# Fitting a minibinder to a PPC domain-containing protein

A site built largely from β-strands poses a double chemical problem: exposed backbone groups need hydrogen-bond partners, while neighbouring nonpolar side chains need cover from water. Here the site belonged to a PPC domain-containing protein from Alcaligenaceae, and the binder had 74 residues.

Target sequence: MITPSTVQLLKHPGPVSPTRRDVMAGQNQKTYRIVLRGGASLYDSVASAMAAAGVSAAALNIEHAVFSHLRYFLITTSPDIEQVAHYTTPLDLECTAMLVGAGATVGTTDQGKLAIHCHGLVTTDSGELVGGHFLTEHCILAEDGVAYLNTLGHMNLVIGVDPEIRTPVFQPSYREA

Starting binder: GSSVVSLFLDLESKRGLKFSAMVLVRDPDPETERKVKRMNELVRELEENEDDDEKFFSILRELARIFFSFIFIY

Here is the predicted structure of the unmutated complex.
């Protein structure tokens, strides 16, 4: 079955959580230009930078990245998406892939481990275009790359199931002083 | 409530392109709807320009810029 290319806004009519936070002010925000180390995972370079900056939350803007290995999920666009996002089994791309664009947020799991929520699109040497949700621990840089880390020094972003869409997402809170 | 913006590209016949992604959007507003409309225009332009590499990748980068402008704090 061939699905036409499309962009959809799928509105979920369910109730708004009474504990929802829509706006939070950040303090001690800094921008760091970081190297994404060739031969290392995207995760490792970002984790090193987060540790050096002493923060647990940040936005990540990837300026330049070429991967030698990319592991990712695809996301279904079916009507059933209203309940839970449907990802494929993990897919592996075992060739040189250049990043076209990505969006990324850095936070932690409920166990305190650094987590990166990254979606991206790459092009290969053969001209293929693939991407989705990156499994950043398994996305290996072929050469040094560049990213910008915009820290959120007075905030935590912790993965938790969102009661409105029943999907794990980063939940913001203020850091205790 | 919360919404999802999904992007699906299937240009496999000419470019070997297949891509899907979703992003969570809190309280979609008219700007969100305008972005979705614009992205669909760009998808049609990609299809119309599959044979022109310069135009195709220019359109693809603009599409990616808009889609990845949605923020994933949630």
């Amino acid at each position: 079955m061939i699905t036409p290319s499309t962009v959809q806004l799928l509105k979920h009519p369910g109730p708004v959580s009474p504990t929802r936070r829509d706006v939070m002010a950040g303090q001690n925000q800094k921008t760091y230009r970081i190297v994404l180390r060739g031969g290392a995972s995207l995760y490792d370079s970002v984790a090193s930078a987060m540790a050096a900056a002493g923060v647990s939350a940040a936005a990540l803007n990837i300026e330049h990245a070429v991967f030698s290995h990319l592991r990712y999920f695809l996301i279904t666009t079916s009507p059933d998406i209203e309940q839970v996002a449907h990802y494929t089994t993990p897919l592996d791309l075992e060739c040189t892939a250049m990043l076209v664009g990505a969006g990324a947020t850095v936070g932690t799991t409920d166990q305190g481990k650094l987590a990166i929520h990254c979606h991206g699109l790459v092009t290969t040497d053969s001209g293929e275009l693939v991407g989705g949700h990156f499994l950043t621990e398994h996305c290996i840089l072929a050469e040094d790359g560049v990213a910008y880390l915009n820290t959120l020094g007075h905030m935590n972003l912790v993965i938790g199931v969102d009661p409105e869409i029943r999907t794990p997402v980063f939940q913001p809170s203020y850091r205790e002083a | 409530g919360s919404s999802v913006v999904s992007l699906f590209l299937d240009l496999e016949s000419k470019r070997g392109l297949k891509f899907s992604a979703m992003v969570l959007v809190r309280d979609p507003d008219p700007e969100t709807e305008r972005k979705v409309k614009r992205m669909n225009e760009l998808v049609r332009e990609l299809e119309e320009n599959e044979d022109d590499d310069e135009k195709f990748f220019s359109i693809l980068r603009e599409l990616a810029r808009i889609f990845f402008s949605f923020i994933f704090i949630y």

All structures and binding outcomes were computed by a predictive model, not measured at the bench. Each candidate was made from, and compared with, the baseline, the best design up to that point. Substitutions were always in the binder, and the target's residues are marked as such.

## 1. Positions 19, 44 and 64

The first candidate had histidine in place of Phe19, threonine in place of Arg44 and valine in place of Ala64. Phe19 had rested on target Leu121 and Gly131, Arg44 had hydrogen-bonded to the backbone of target Ser5, and Ala64 had grazed target Val100.

With these substitutions, the predicted hold on the target was essentially unchanged, and the baseline stayed. His19 kept both contacts, Thr44 lost the bond and Val64 made only glancing contacts. The binder shifted, so gains and losses may have cancelled.

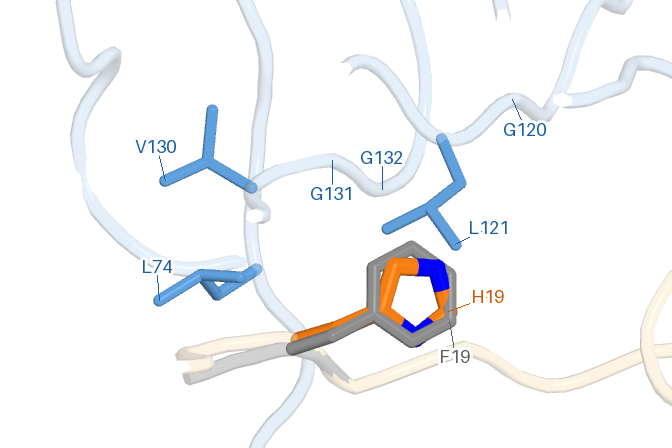
Histidine (orange) in place of Phe19 (gray), with target Leu121 and Gly131 among the residues in blue. Throughout, dashed lines are the polar contacts of just the one model drawn; a bond that most other predictions lack is treated as absent in the text.

## 2. Position 71

Glutamine in place of Ile71 altered a loop residue with no lasting target contact. Against the baseline, predicted binding was equivalent, and the substitution was not kept. Gln71 only brushed target Thr105, apparently too lightly to matter.

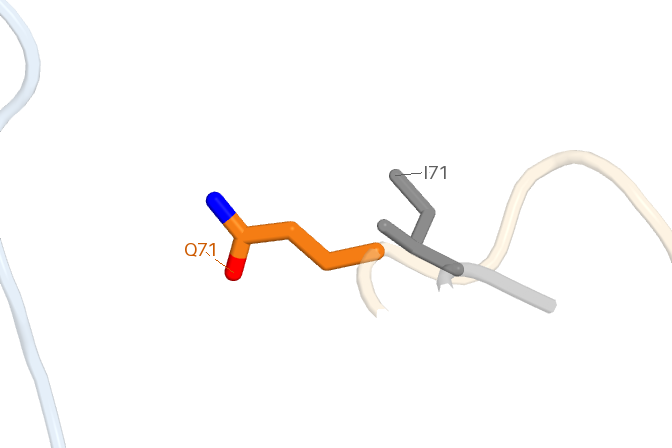
Glutamine in place of Ile71, with no target residue near enough to draw.

## 3. Position 10

Asparagine in place of Asp10 removed a charge from the first strand, where the aspartate had hydrogen-bonded to target Ser5. Per the model, this greatly enhanced recognition, and the candidate became the baseline.

Asn10 paired backbone to backbone with target Thr6, formerly the partner of binder Phe8. The strand had slipped by two residues: Phe8 now paired with target Gln8, Ser6 paired with target Leu10, and Val4 met target Glu164 and Ile165. A neutral amide costs less to withdraw from water than a carboxylate, which may have favored this register.

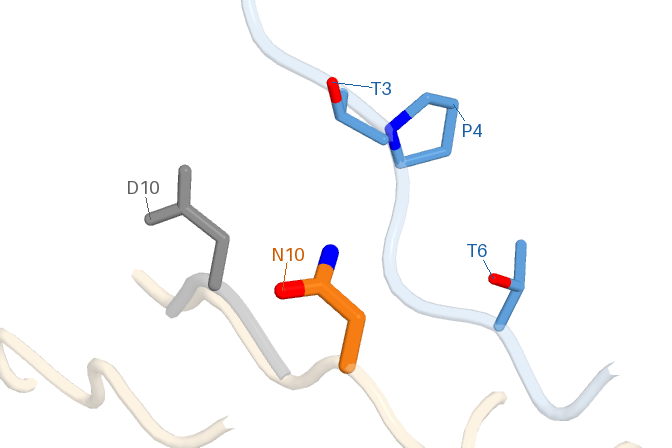
Asparagine in place of Asp10 near target Thr3, Pro4 and Thr6, with the old binder overlaid on the new pose.

## 4. Position 6

Threonine in place of Ser6 added a methyl group to a residue hydrogen-bonded to target Leu10 and His12. With it, the predicted hold loosened. The binder moved, leaving Thr6 without a stable partner, perhaps because the branched side chain fitted poorly in this particular baseline.

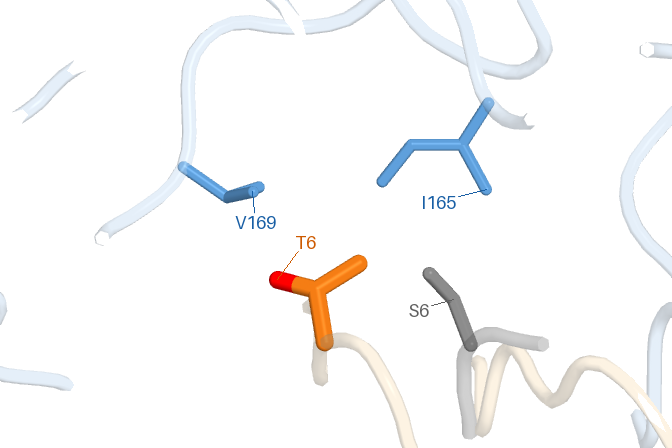
Threonine in place of Ser6, overlaid in the new pose, with target Ile165 and Val169.

## 5. Position 8

Tyrosine in place of Phe8 added a hydroxyl to a ring lying against target Leu10, Ile75 and Thr77. Relative to the baseline, computed binding was weaker. The binder shifted, and Tyr8 kept only target Ile75, losing the pairing with target Gln8. The hydroxyl may have been hard to accommodate in this setting.

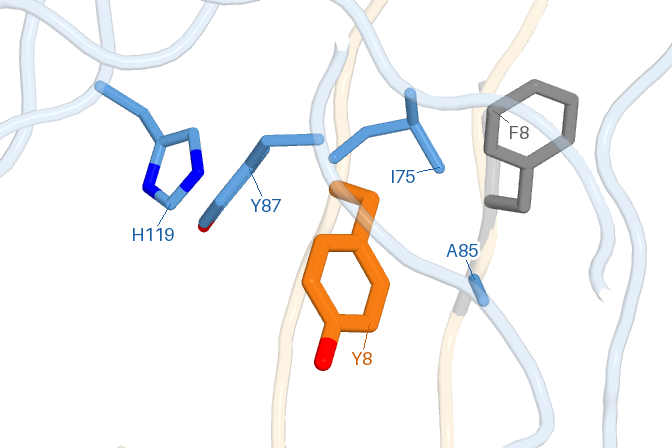
Tyrosine in place of Phe8, overlaid in the new pose, with target Ile75, Ala85 and Tyr87.

## 6. Position 71

Glutamine in place of Ile71 was tried again, now that the isoleucine touched target Gly103 and made a backbone hydrogen bond with target Thr105. According to the model, it probably impaired recognition. The binder moved and both contacts vanished, suggesting that this position had more to lose than before.

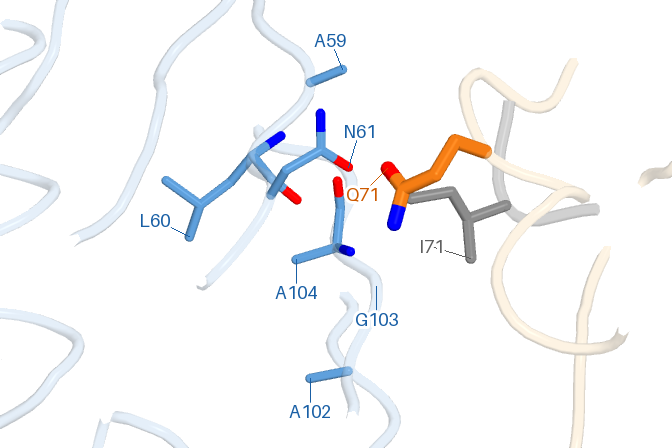
Glutamine in place of Ile71, with target Ala59, Asn61 and Gly103.

## 7. Position 1

Valine in place of Gly1 enlarged a terminal residue that had no regular partner. With valine, the modelled hold loosened. Val1 reached target Asp22, but the binder shifted and Val4 left target Glu164 and Ile165, apparently a poor exchange.

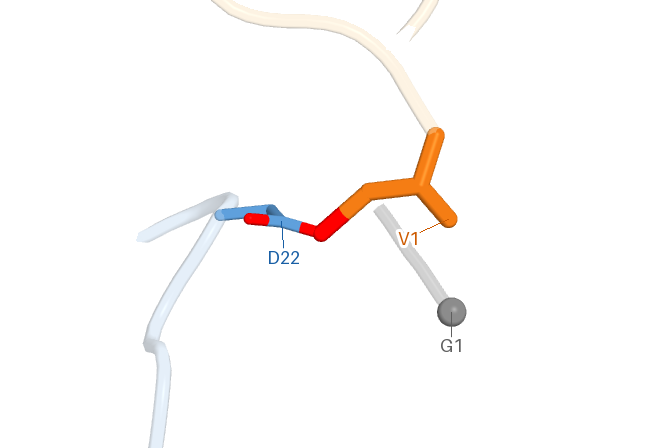
Valine in place of Gly1, overlaid in the new pose, with target Asp22.

## 8. Position 15

Lysine in place of Arg15 preserved the charge of a loop residue that skimmed target Gly127 and Glu128. Compared with the baseline, predicted binding was weaker. Lys15 found no partner and the binder moved, although such faint original contacts hardly explain the loss.

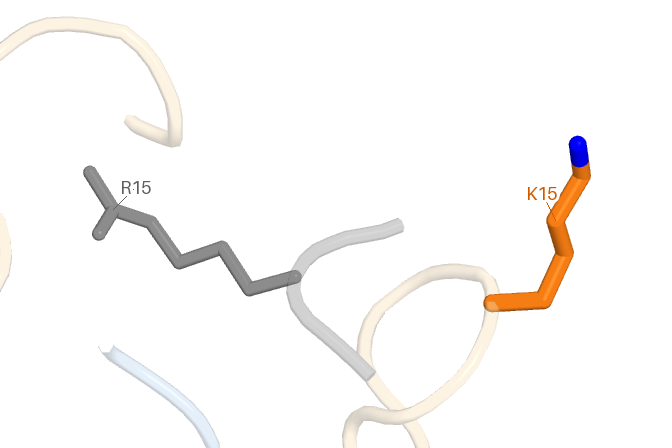
Lysine in place of Arg15, overlaid in the new pose, with no target residue in range.

## 9. Position 18

Valine in place of Lys18 changed a second-strand residue whose backbone paired with target Leu129 and Gly131. The model indicated that recognition probably suffered. In the rearranged complex, Val18 lacked both bonds and merely grazed target Ser5. A side chain can apparently influence pairing even when the backbone supplies the bonds.

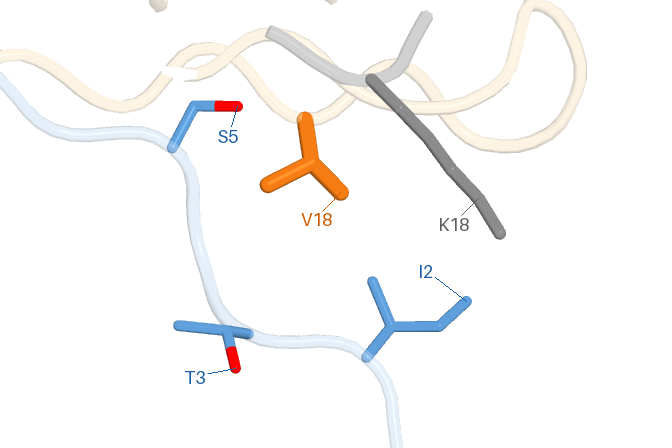
Valine in place of Lys18, overlaid in the new pose, with target Ile2, Thr3 and Ser5.

## 10. Position 22

Glutamate in place of Met22 put a charge on the second strand, where methionine had touched target Ala85 and made a backbone hydrogen bond with target His119. With glutamate, the predicted hold tightened, giving a new baseline.

Glu22 made only light contact with target His12, Ile75, Ala85 and His119. The benefit may have been indirect, since binder Ser2 gained hydrogen bonds to target Arg20 and Asp22, and binder Ser3 gained one to target Glu164.

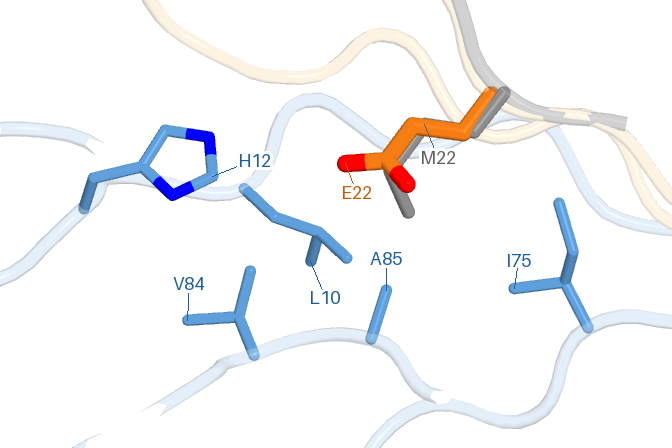
Glutamate in place of Met22, with target His12, Ile75 and Ala85.

## 11. Position 6

Alanine in place of Ser6 removed the hydroxyl from the residue bonded to target Leu10 and His12. Against the baseline, computed binding was about equal, and serine stayed. Ala6 engaged both partners through backbone hydrogen bonds, so the hydroxyl seemed dispensable.

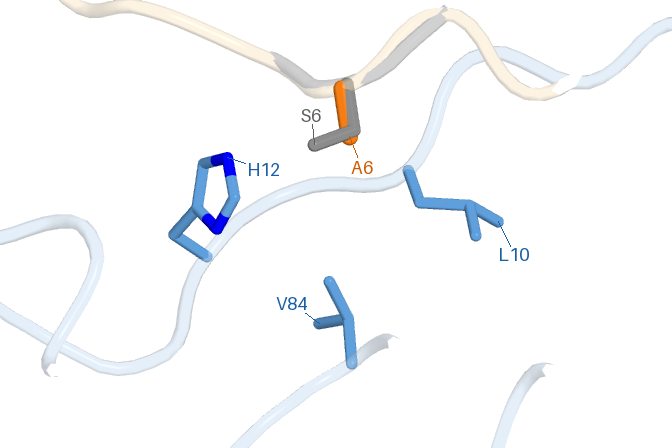
Alanine in place of Ser6, with target Leu10, His12 and Val84.

## 12. Positions 12, 40 and 68

This candidate had serine in place of Glu12, serine in place of Asn40 and asparagine in place of Phe68. Glu12 had bonded to target Thr3 and Ser5. From the helices, Asn40 had touched target Val7, and Phe68 had covered target Gly101 to Gly103, His119 and Gly120.

Per the model, the trio probably impaired recognition. Ser12 kept its hydrogen bonds, but both serines packed less, and Asn68 retained only target Ala102. Losing the ring from this glycine-rich surface was a plausible cause, though it was not tested alone.

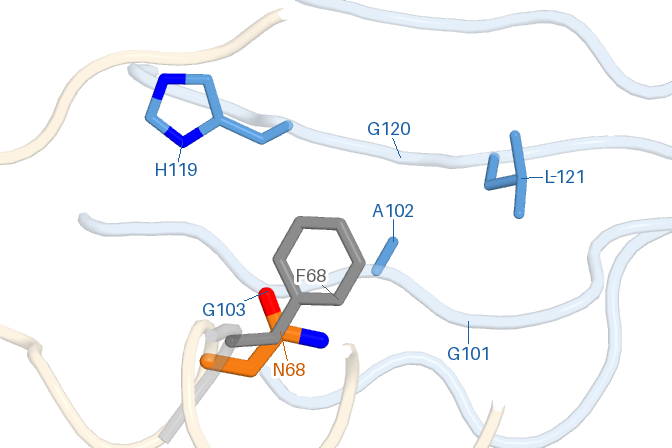
Asparagine in place of Phe68, with target Gly101, Ala102, Gly103 and His119.

## 13. Position 6

Asparagine in place of Ser6 lengthened the residue bonded to target Leu10 and His12. With it, the predicted hold slackened. Asn6 kept the backbone pairing but leaned on target His12 without a hydrogen bond, which both serine and alanine had made. That loss may explain the difference.

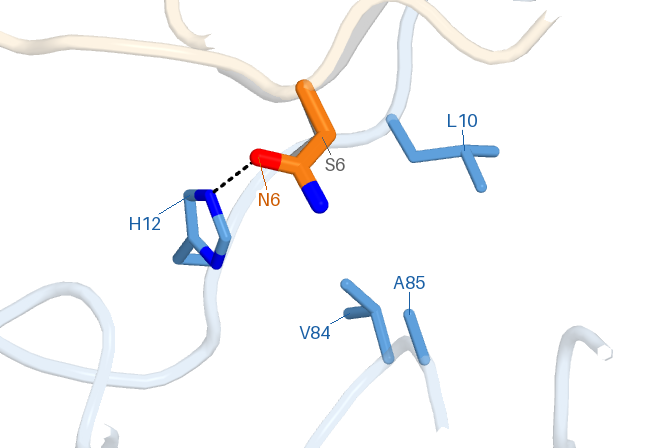
Asparagine in place of Ser6, with target Leu10, His12 and Ala85.

## 14. Positions 6, 8 and 71

This candidate combined threonine in place of Ser6, tyrosine in place of Phe8 and glutamine in place of Ile71. Ser6 had bonded to target Leu10 and His12, Phe8 had contacted target Gln8, Ile75 and Thr77, and Ile71 was again without a partner. Against the baseline, predicted binding was stronger, and all three were carried forward.

Thr6 kept its bonding partners and added packing against target Leu10. Tyr8 hydrogen-bonded to the backbone of target Ile75, while Gln71 only brushed the target. Each substitution had lost alone before Glu22 entered the binder, so either that background or their combination may have let them fit. None could be credited separately.

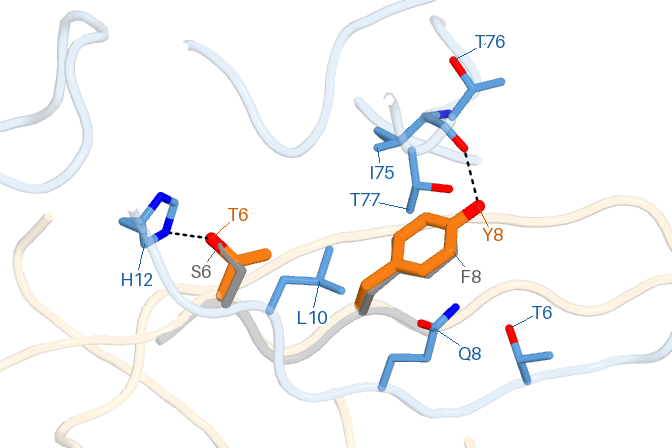
Tyrosine in place of Phe8 and threonine in place of Ser6, with target Gln8, Leu10, His12 and Ile75.

## 15. Positions 1, 13 and 20

Histidine in place of Gly1 came with isoleucine in place of Ser13 and aspartate in place of Ser20. The first two positions had made only faint contacts, whereas Ser20 had hydrogen-bonded to the backbone of target Ile75. In the model, the set severely impaired recognition.

His1 reached target Pro18, and Ile13 reached target Leu129. Asp20 lay against target Leu74 and Ile75 without the hydrogen bond, and binder Lys18 lost its pairing with target Leu129. A charge among nonpolar groups may have been costly, but its effect was not isolated.

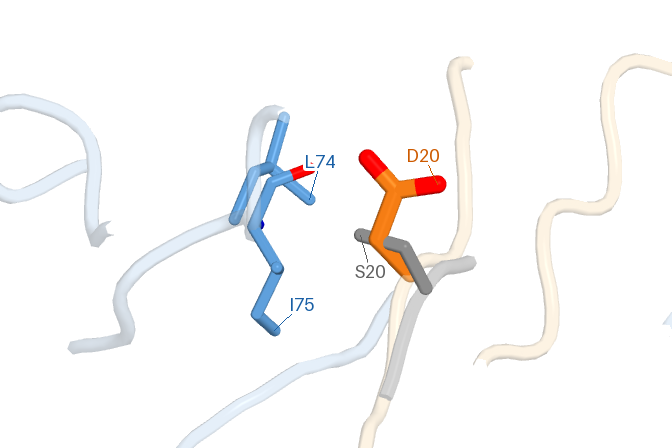
Aspartate in place of Ser20, with target Leu74 and Ile75.

## 16. Position 20

Tyrosine in place of Ser20 changed only the residue bonded to target Ile75. With tyrosine, the predicted hold loosened sharply. Tyr20 contacted target Ile75, Ala85 and His119 but, like aspartate, lacked the serine's bond. The position seemed to suit a small hydrogen-bond donor.

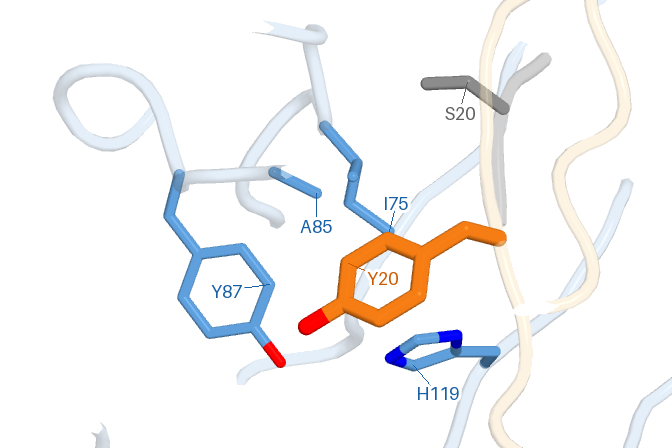
Tyrosine in place of Ser20, overlaid in the new pose, with target Ile75, Ala85 and His119.

## 17. Position 12

Lysine in place of Glu12 reversed the charge of a residue touching target Ile2, Thr3 and Ser5. Against the baseline, computed binding was far weaker. Only the bond to target Ser5 survived, probably because lysine could not accept a hydrogen bond from the backbone of target Thr3, as glutamate or serine could.

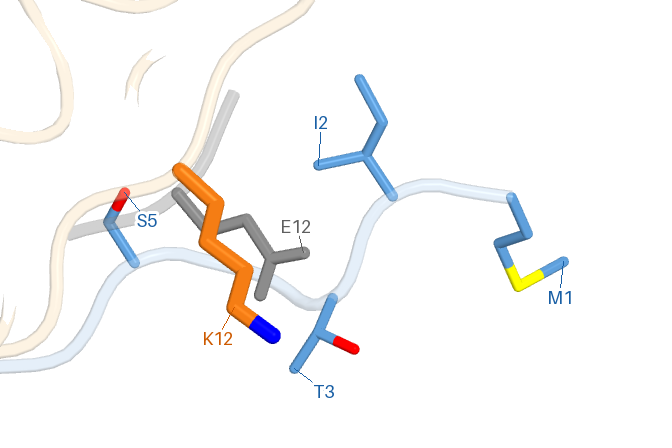
Lysine in place of Glu12, with target Ile2, Thr3 and Ser5.

## What the predictions favored

Candidate 14 was the best design, with predicted binding far better than at the start. It carried Thr6, Tyr8, Asn10, Glu22 and Gln71.

Final binder: GSSVVTLYLNLESKRGLKFSAEVLVRDPDPETERKVKRMNELVRELEENEDDDEKFFSILRELARIFFSFQFIY

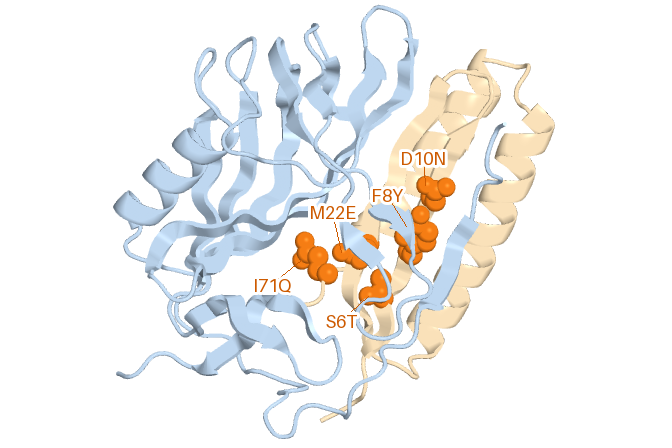
The final complex, with the target pale blue, the binder pale orange and the substituted side chains as orange spheres.

The predictions favored backbone pairing along two binder strands. In the first, positions 6, 8 and 10 paired with target Leu10, Gln8 and Thr6, with neutral asparagine preferred to aspartate at 10. Position 6 suited a small residue that preserved bonding to target His12, and position 8 held an aromatic ring against target Ile75. Threonine and tyrosine there came out ahead only in a binder also carrying Glu22 and Gln71.

In the second strand, the model favored lysine at 18, paired with target Leu129 and Gly131, serine at 20, and glutamate over methionine at 22. Binder Phe19, Leu60 and Phe68 supplied nonpolar cover around target Gly120 and Leu121. The predictions argued most strongly against lysine in place of the hydrogen-bonding Glu12 and a bulky ring at 20, and also against valine at 1 or 18, lysine at 15 and asparagine at 6.